# Substitution analysis of a minibinder against a DUF4145 domain-containing protein

The surface covered by the binder is built mainly from target helices, with a short loop along one edge. It combines a greasy strip of alanine, valine and leucine with a rim of charged side chains, both acidic and basic, and a histidine-bearing patch at one end. The target is a DUF4145 domain-containing protein from *Actinosynnema pretiosum*, and the sequence used may be a single domain of it. The binder is a minibinder of 66 residues whose contacts come mostly from two helices. Structures and outcomes alike were computed: each was modelled, and each effect on binding reflects a calculated judgement of the interface, not a laboratory measurement.

Target sequence: MSTPLEQIGAAERVLDGTVVLPVPVALRAAALLARAALEDLVTTRCVLRNGKPTKMRSQLIVLRRLAGSPFADRAEHAWSALSRLCHHHAYRLDPDRAEVAGWVVEVRALAEEAVPSPP

Starting design: MTELERVEAKQRRLRAEDRETLGYVAKNGAKRPGNPDYAIVYRLAKQAYKREKRKARKKKEKVLAR

Computed backbone of the complex, before any changes:
Amino acid sequence: MSTPLEQIGAAERVLDGTVVLPVPVALRAAALLARAALEDLVTTRCVLRNGKPTKMRSQLIVLRRLAGSPFADRAEHAWSALSRLCHHHAYRLDPDRAEVAGWVVEVRALAEEAVPSPP
Amino acid sequence: MTELERVEAKQRRLRAEDRETLGYVAKNGAKRPGNPDYAIVYRLAKQAYKREKRKARKKKEKVLAR
């Protein structure tokens, strides 16, 4: 079982060169690992009395009610940005390393700010 | 081609790109056994690949049922 912090750590090891991957793959992989961490973080916090929604966009709506708009807006912005950075476009060469790294930092901050509060 | 078919085709391409990246990492990670940082990245990339593959299979089943 992986944790969001473990997944974020993997993204950081790729970005800092500890785990060497080809540059186009490395940046996309880091973005995908960070997005997976964020998805797990959001999913964990979207526990409702009768279950949780399956779609990430629905989970972000629920997160806004449970954790407040500032936290949920940050999670949504990071998720959207990482999703764009993962995808190849005909007119894009590669994701910007600095942009990927910035969003990985944001996902770590969100994970560290997520305080477990058992209902 | 309908607008719905165009959107669905774009989504399939985007999901395939994600799977290609994750699959590449998972496959190449197996070439460096004994390094714990590589093992962690490989394991997590493989887990993410499997999750994305399962999502794509469920979506295909939904389309075929129409």

In the starting model, binder helix 1 ran past the target's R28, L32, R35 and H87 through L14, D18, T21 and L22, while its Y24 and V25 reached target L21, P22 and V25. Binder helix 2 placed V41 against target A10, V14 and V19, and L44 against target E6 and Q7. Near its start, D37 touched target T18 and Y38 met target V19 and V20. Further along, Q47 was hydrogen-bonded to target S2, and R51 and E52 lay near the acidic pair E39 and D40. Below, "the parent" is the best design so far, and each mutant is compared with it.

## 1. L44N

The first mutant carried the substitution L44N in binder helix 2. In the parent, L44 lay against target E6 and Q7, next to the greasy strip. The substitution was predicted to be strongly deleterious, and the starting design remained the parent. The model gave no dependable placement for N44, so no replacement contacts can be described. A likely reason is that asparagine, smaller and polar, could not supply the hydrophobic contact that leucine had made.

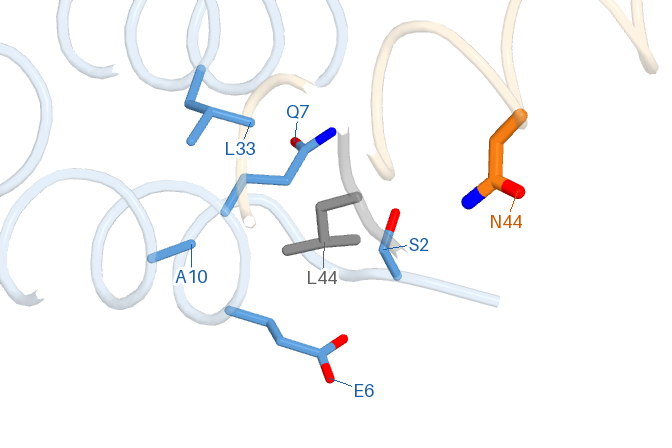
Close-up of L44N laid onto the earlier design's pose, with the old side chain in gray, the new one in orange and target residues S2, E6, Q7, A10 and L33 in blue. Only one of the repeated predictions is pictured each time, with dashes for its possible hydrogen bonds; the text follows the consensus of the predictions, so the two can differ.

## 2. D18N/A45K

This mutant joined a substitution in each helix, D18N and A45K. Binder D18 had contacted target L32, formed a salt bridge with target R35 and hydrogen-bonded to target H87. Binder A45 had made only marginal contact with target L33. Together the substitutions were predicted to be deleterious, and the parent was kept. N18 held no lasting contact with the target, whereas K45 rested on target Q7 and L33, and the binder adopted a different pose. The lost salt bridge may have contributed, but the pair does not show which substitution was responsible.

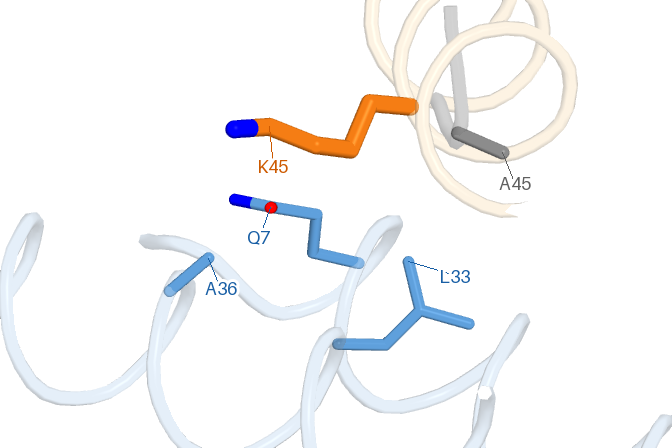
Close-up of A45K with target residues Q7, L33 and A36.

## 3. K55R

Binder K55, towards the end of helix 2, only grazed target E39 in the parent. The substitution K55R kept the positive charge and changed the group that carries it. It was predicted to be neutral, so the parent stood. R55 did form a salt bridge with target E39, yet this brought no predicted gain. Since both side chains are long and positively charged, they probably suit this acidic edge about equally well.

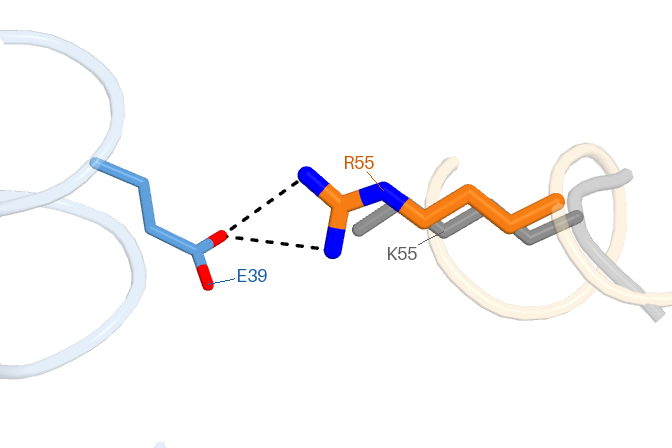
Close-up of K55R with target residue E39.

## 4. R51Y

One turn earlier in helix 2, binder R51 formed a salt bridge with target D40. The substitution R51Y exchanged this charged side chain for an aromatic one. The effect was predicted to be neutral, and the parent was unchanged. Y51 had only a slight contact with target E39, and the salt bridge was gone. The contact at D40 therefore seems to have contributed little in this parent, perhaps because the charges lay at the rim of the interface.

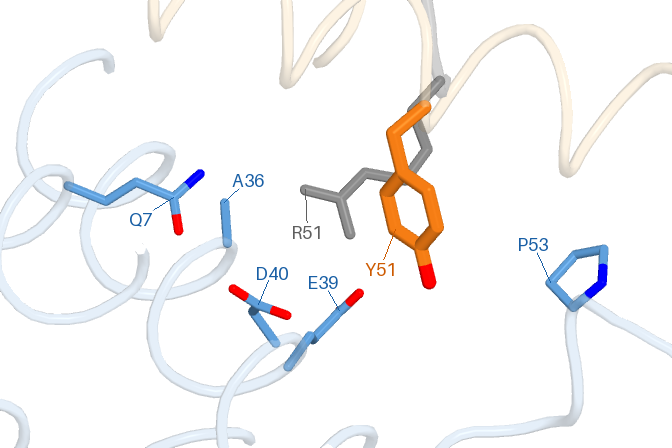
Close-up of R51Y with target residues Q7, A36, E39, D40 and P53.

## 5. V41A

Binder V41 faced the greasy strip from helix 2, in contact with target A10, V14 and V19. The substitution V41A shortened the side chain without making it polar. It was predicted to be strongly deleterious, and the parent was retained. No reliable placement was obtained for A41. The probable reason is size: alanine is still hydrophobic, but it is too small to fill the space valine had occupied among these target residues.

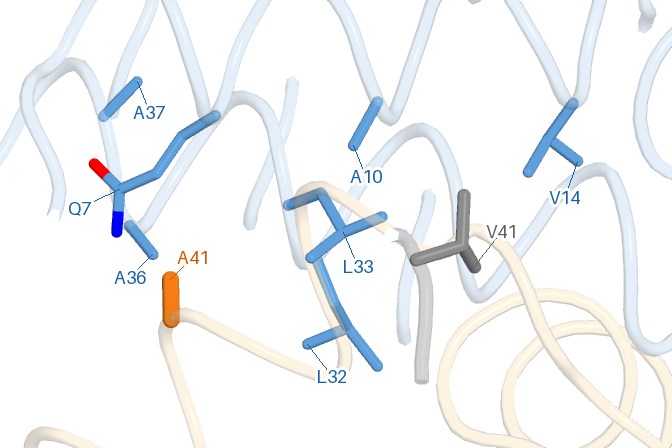
Close-up of V41A laid onto the earlier design's pose, with target residues Q7, A10, V14, L32, L33, A36 and A37.

## 6. E52F

In the parent, binder E52 sat close to target E39, a pairing of like charges that might be expected to be unfavorable. The substitution E52F removed the binder's charge and introduced a large aromatic ring. This mutant was predicted to be deleterious, though less severely than V41A, and the parent carried on. The position of F52 could not be modelled with confidence. Relieving the repulsion was evidently not enough; a bulky hydrophobic ring may simply be poorly suited to such a charged neighborhood.

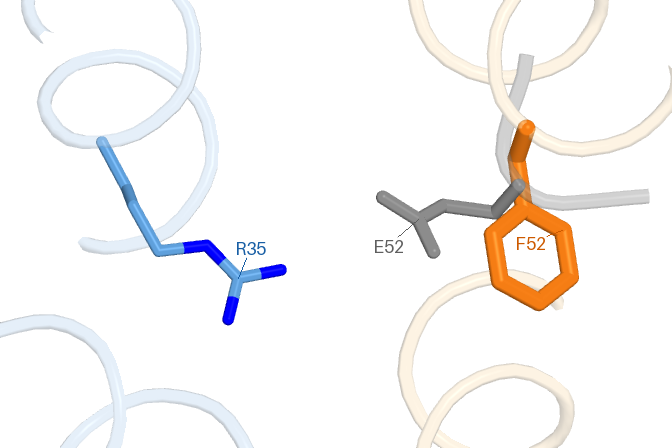
Close-up of E52F with target residue R35.

## 7. R32H

Binder R32 lies in the loop between the helices and had no lasting contact with the target. The substitution R32H put a smaller, aromatic side chain there. It was predicted to be beneficial, and the R32H mutant became the new parent. H32 made no lasting contact with the target either, so the contacts do not explain the gain. An effect within the binder's own loop is possible, but nothing in the interface demonstrates it.

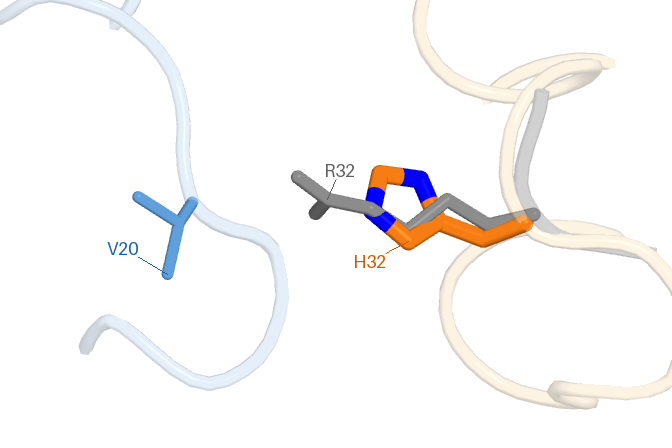
Close-up of R32H with target residue V20.

## 8. L14F/D18N

Two substitutions in helix 1 were made together, L14F and D18N. Binder L14 had rested on target H87, and binder D18 had its contacts with target L32, R35 and H87. The double mutant was predicted to be strongly beneficial and became the parent. F14 reached both C86 and H87 of the target, while N18 held no lasting contact. Other parts of helix 1 changed partners: K10 now met target H87, E17 met R28 and E20 met V25, while T21 lost R28, A29 and L32. The altered contacts suggest that helix 1 found a better overall fit, but the pair cannot show which substitution mattered.

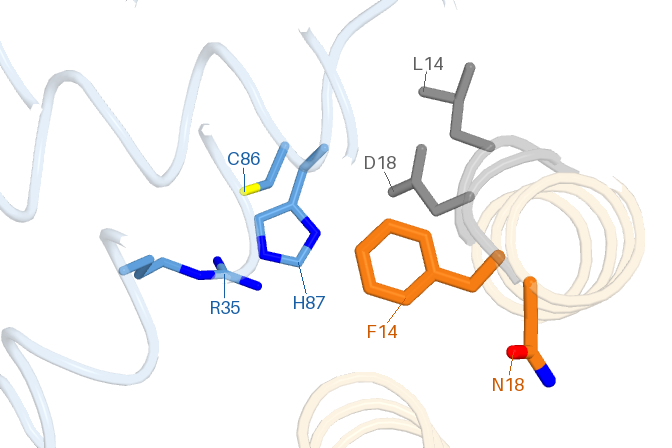
Close-up of L14F/D18N, the old binder laid onto the new pose, with target residues R35, C86 and H87.

## 9. R51Q

In the new parent, binder R51 was more engaged than before, with a hydrogen bond to the backbone of target A36 and salt bridges to target E39 and D40. The substitution R51Q kept a polar side chain but removed its charge. It was predicted to be strongly deleterious, and the parent was kept. Q51 had no dependable modelled position. Loss of charge is an incomplete explanation, because R51Y had also lost it at no predicted cost, albeit in an earlier parent.

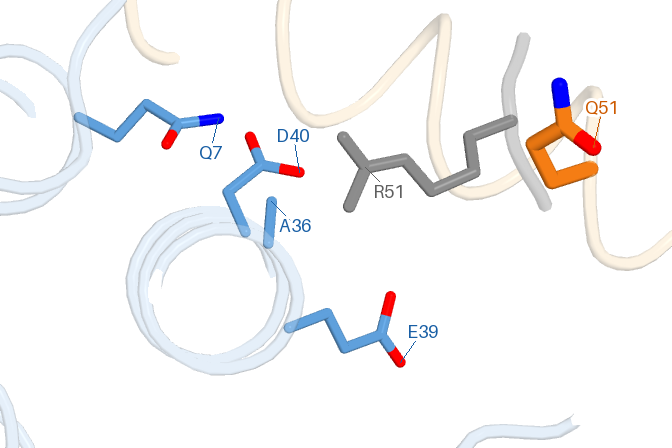
Close-up of R51Q laid onto the earlier design's pose, with target residues Q7, A36, E39 and D40.

## 10. F14L

The substitution F14L returned position 14 to the leucine of the starting design while leaving N18 and H32 in place. In the parent, F14 had lain against target C86 and H87. The change was predicted to be beneficial, and this mutant became the parent. L14 no longer kept a steady contact with the target, so the gain came despite a lost aromatic contact; perhaps the smaller side chain relieved some crowding. The result also clarifies the earlier pair. This design differs from the R32H mutant only by D18N, so D18N was predicted to be beneficial in that setting without any help from F14.

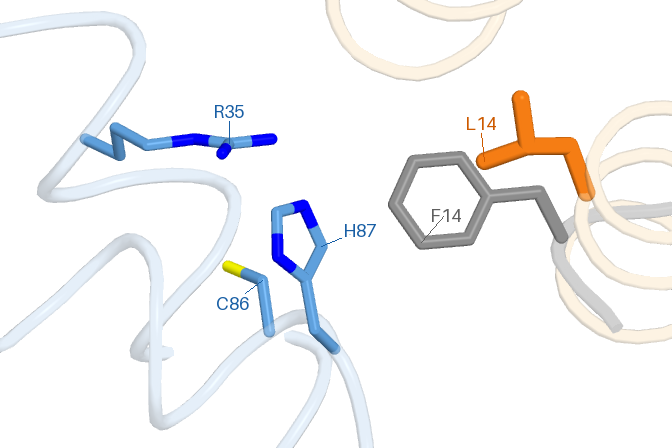
Close-up of F14L with target residues R35, C86 and H87.

## 11. A48L

Binder A48, in the middle of helix 2, sat against target L32. The substitution A48L enlarged this small hydrophobic side chain. It was predicted to be strongly deleterious, and the parent remained in place. L48 contacted target L33 and A36 instead. In helix 1, L14 regained target H87 and N18 gained R28 and L32, but E20 lost its contacts with target V25 and R28, and T21 lost V25. Leucine was probably too large for this close spot and disturbed the way the helices met the target.

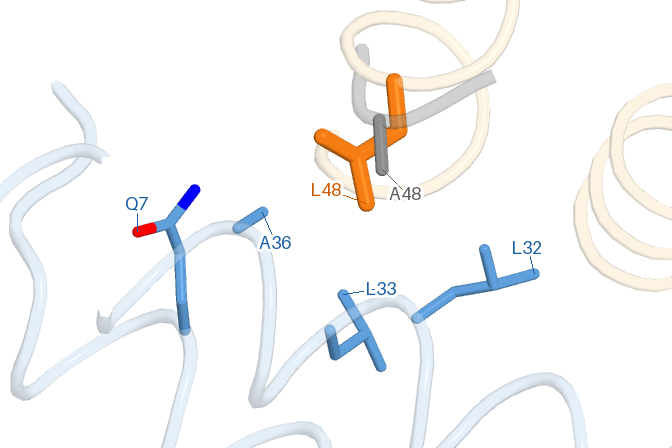
Close-up of A48L with target residues Q7, L32, L33 and A36.

## 12. Y24E

Binder Y24, in helix 1, lay against target P22 and V25. The substitution Y24E replaced its ring with a shorter, negatively charged side chain. The prediction was neutral, and the parent did not change. E24 still touched both P22 and V25. Nearby, binder N28 exchanged its hydrogen bond to the backbone of target V20 for a looser contact with that residue, while Q47 gained a hydrogen bond to target S2. The preserved contacts offer a plausible reason why losing the ring cost so little.

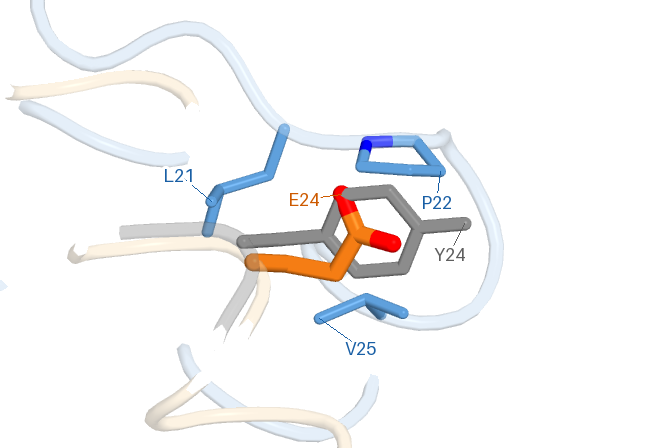
Close-up of Y24E with target residues L21, P22 and V25.

## 13. D37N

Binder D37, at the start of helix 2, was in contact with target R13 and T18. The substitution D37N preserved the approximate size of the side chain but removed its negative charge. It was predicted to be strongly deleterious, leaving the parent as it was. No trustworthy position emerged for N37. Because the shapes are so similar, the likely reason is the loss of a negative charge beside the positively charged R13.

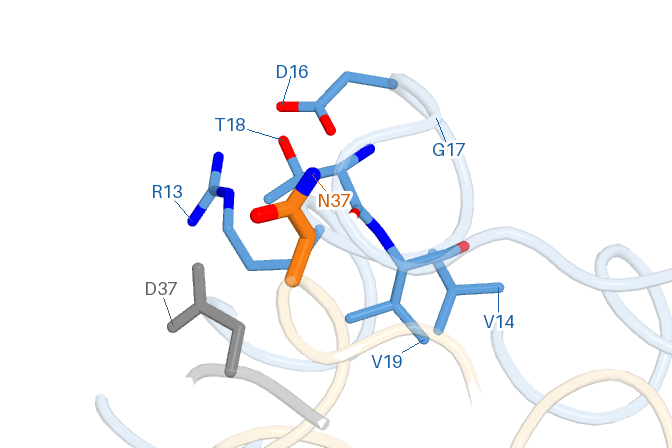
Close-up of D37N laid onto the earlier design's pose, with target residues R13, V14, D16, G17, T18 and V19.

## 14. K10R

Binder K10, near the beginning of helix 1, had only a fleeting contact with target H87. The substitution K10R retained the positive charge in a somewhat bulkier group. It was nevertheless predicted to be strongly deleterious, and the parent was kept. R10 made no steady contact, and the pose shifted. L14 returned to target H87, and E17 and N18 took up target R28, while E20 lost V25 and R28 and T21 lost V25. The loss around E20 and T21 accompanied the poor result, but the contacts do not reveal why so mild a change would cause it.

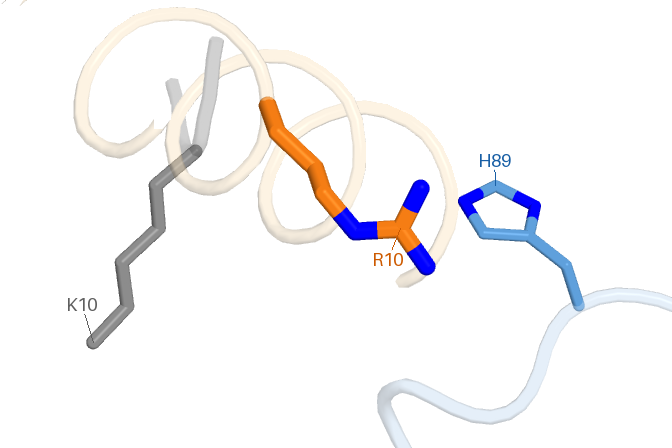
Close-up of K10R, the old binder laid onto the new pose, with target residue H89.

## 15. R51T

Position 51 was changed again, this time by R51T. The parent's R51 still had its hydrogen bond to the backbone of target A36 and its salt bridges to target E39 and D40. The substitution was predicted to be neutral, and the parent stood. T51 had no lasting contact with the target. The small side chain was thus tolerated although every listed contact of the arginine had vanished. Neither charge nor contact explains why glutamine fared so much worse here than threonine.

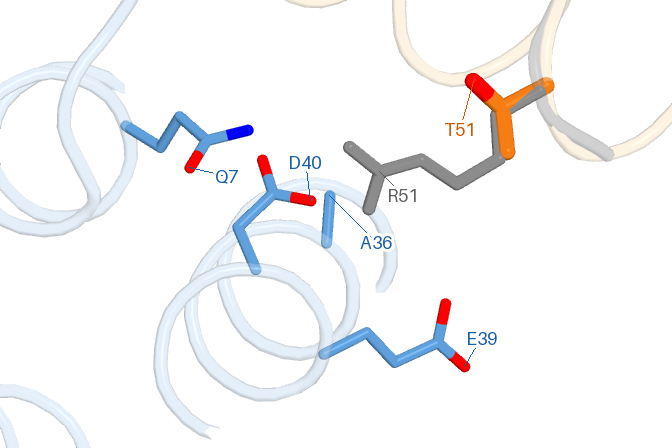
Close-up of R51T with target residues Q7, A36, E39 and D40.

## 16. E17P/I40E

This mutant combined E17P in helix 1 with I40E in helix 2. Binder E17 had touched target R28 lightly, and binder I40 had brushed target E6. The combination was predicted to be strongly deleterious, and the parent was retained. P17 moved to a slight contact with target H88, and E40 lay near target E6 and R13. Elsewhere, Q47 gained a hydrogen bond to target S2, and binder K62 moved away from the like charge of target K55. Proline commonly disrupts helices, and E40 brought a negative charge near E6; either could have done the harm, and the pair does not separate them.

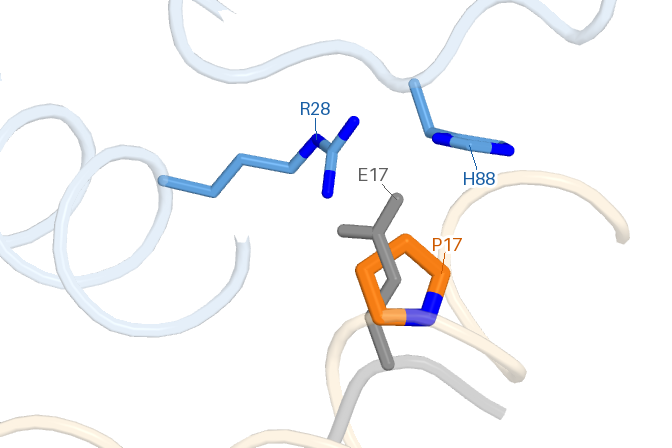
Close-up of E17P with target residues R28 and H88.

## 17. N28Y

Binder N28, close to the end of helix 1, formed a hydrogen bond to the backbone of target V20. The substitution N28Y introduced a much larger aromatic side chain. It was predicted to be strongly deleterious, and the parent was unchanged. Y28 lay against target L21, and the pose shifted: L14 regained H87 and N18 gained R28 and L32, while E20 and T21 again lost their parent contacts with V25 and R28. The bulk of tyrosine probably forced this rearrangement.

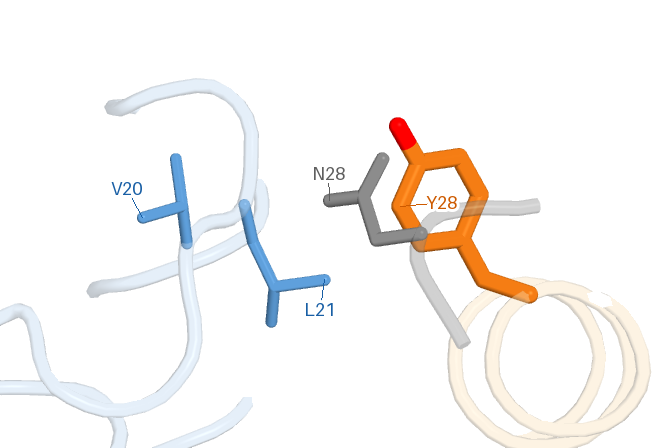
Close-up of N28Y, the old binder laid onto the new pose, with target residues V20 and L21.

## 18. D37E

A second substitution at position 37, D37E, kept the negative charge but lengthened the side chain. The parent's D37 touched target R13 and T18. The mutant was predicted to be strongly deleterious, and the parent was kept. E37 formed a salt bridge with R13 and still touched T18, yet the pose shifted. N18 and T21 gained contacts around target R28 and L32, while E20 lost V25 and R28 and T21 lost V25. Taken with D37N, this suggests that negative charge alone is insufficient and that the shorter length of aspartate also matters.

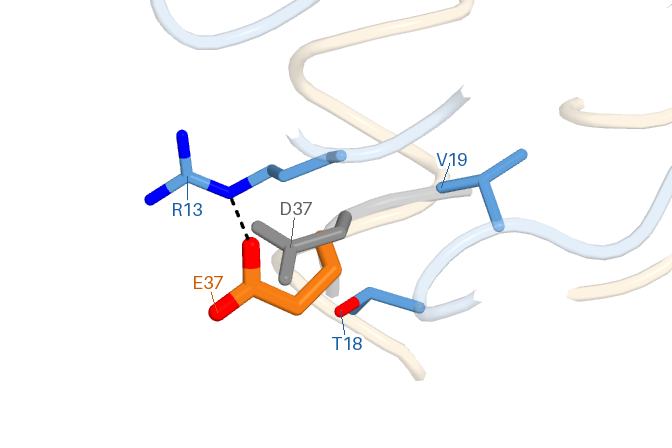
Close-up of D37E with target residues R13, T18 and V19.

## 19. R13W

Binder R13, in helix 1, was hydrogen-bonded to the backbone of target C86. The substitution R13W replaced a charged side chain with a large aromatic one. It was predicted to be neutral, so the parent again stood. W13 lay against target H89, and Q47 gained a hydrogen bond to target S2. The new aromatic contact may have offset the lost hydrogen bond.

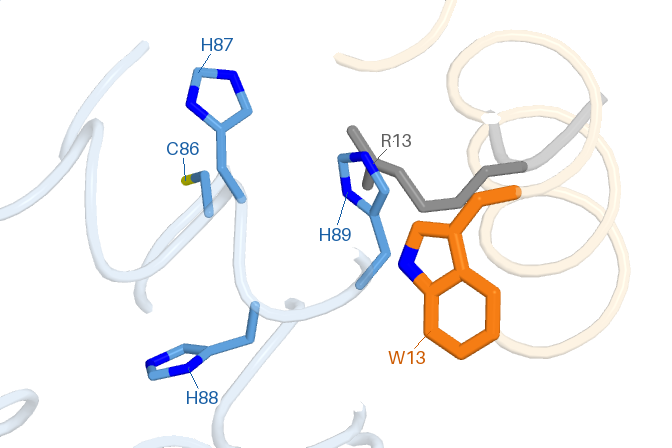
Close-up of R13W with target residues C86, H87, H88 and H89.

## The final design

The best design overall was the mutant reached with F14L. It differs from the starting design by D18N and R32H, and was predicted to be a far stronger binder.

Final design: MTELERVEAKQRRLRAENRETLGYVAKNGAKHPGNPDYAIVYRLAKQAYKREKRKARKKKEKVLAR

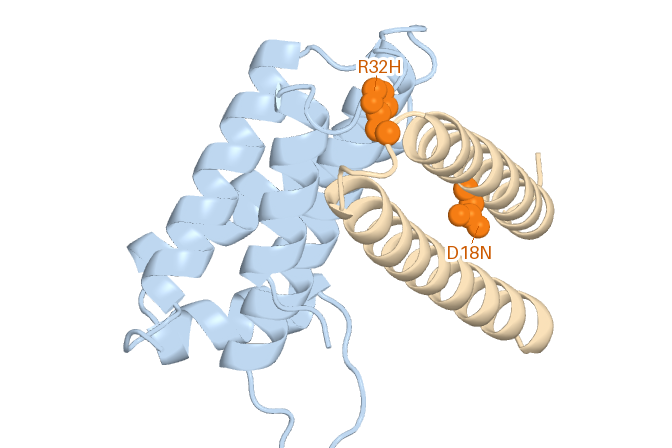
The whole final complex, with the target in pale blue, the binder in pale orange and the side chains that differ from the start shown as orange spheres.

## What this target wants from a binder

The predictions favor a binder whose second helix fills the target's greasy strip with side chains of the right size. Position 41 needs valine rather than the smaller alanine, against target A10, V14 and V19. Position 44 needs a hydrophobic leucine rather than asparagine, and position 48 needs to stay small beside target L32, where leucine was predicted to be harmful.

At the loop edge, position 37 favors aspartate: asparagine lacks the charge, and glutamate, though charged, is longer. Position 28 favors asparagine over bulky tyrosine. In helix 1, asparagine is preferred to aspartate at position 18, at least with H32 present, even though the aspartate had more visible contacts. Leucine is preferred to phenylalanine at position 14, and lysine to arginine at position 10. Several poor mutants lost the contacts of E20 and T21 with target V25 and R28, so that region seems worth preserving, although neither residue was itself varied.

The rim is more forgiving, but not uniformly so. Lysine and arginine appear interchangeable at position 55, as do tyrosine and glutamate at 24, and arginine and tryptophan at 13. Position 51 accepted tyrosine and threonine but not glutamine, a contrast that remains unexplained. Phenylalanine is best avoided at position 52, near target R35 and E39. Proline at 17 and glutamate at 40 are doubtful, having been tried only together. The benefit of histidine at position 32 has no explanation in the contacts.

The broader lesson is that, in these predictions, adding a contact did not guarantee a gain, nor did losing one guarantee a loss. Side-chain size and the overall placement of the helices deserve as much attention as any single salt bridge.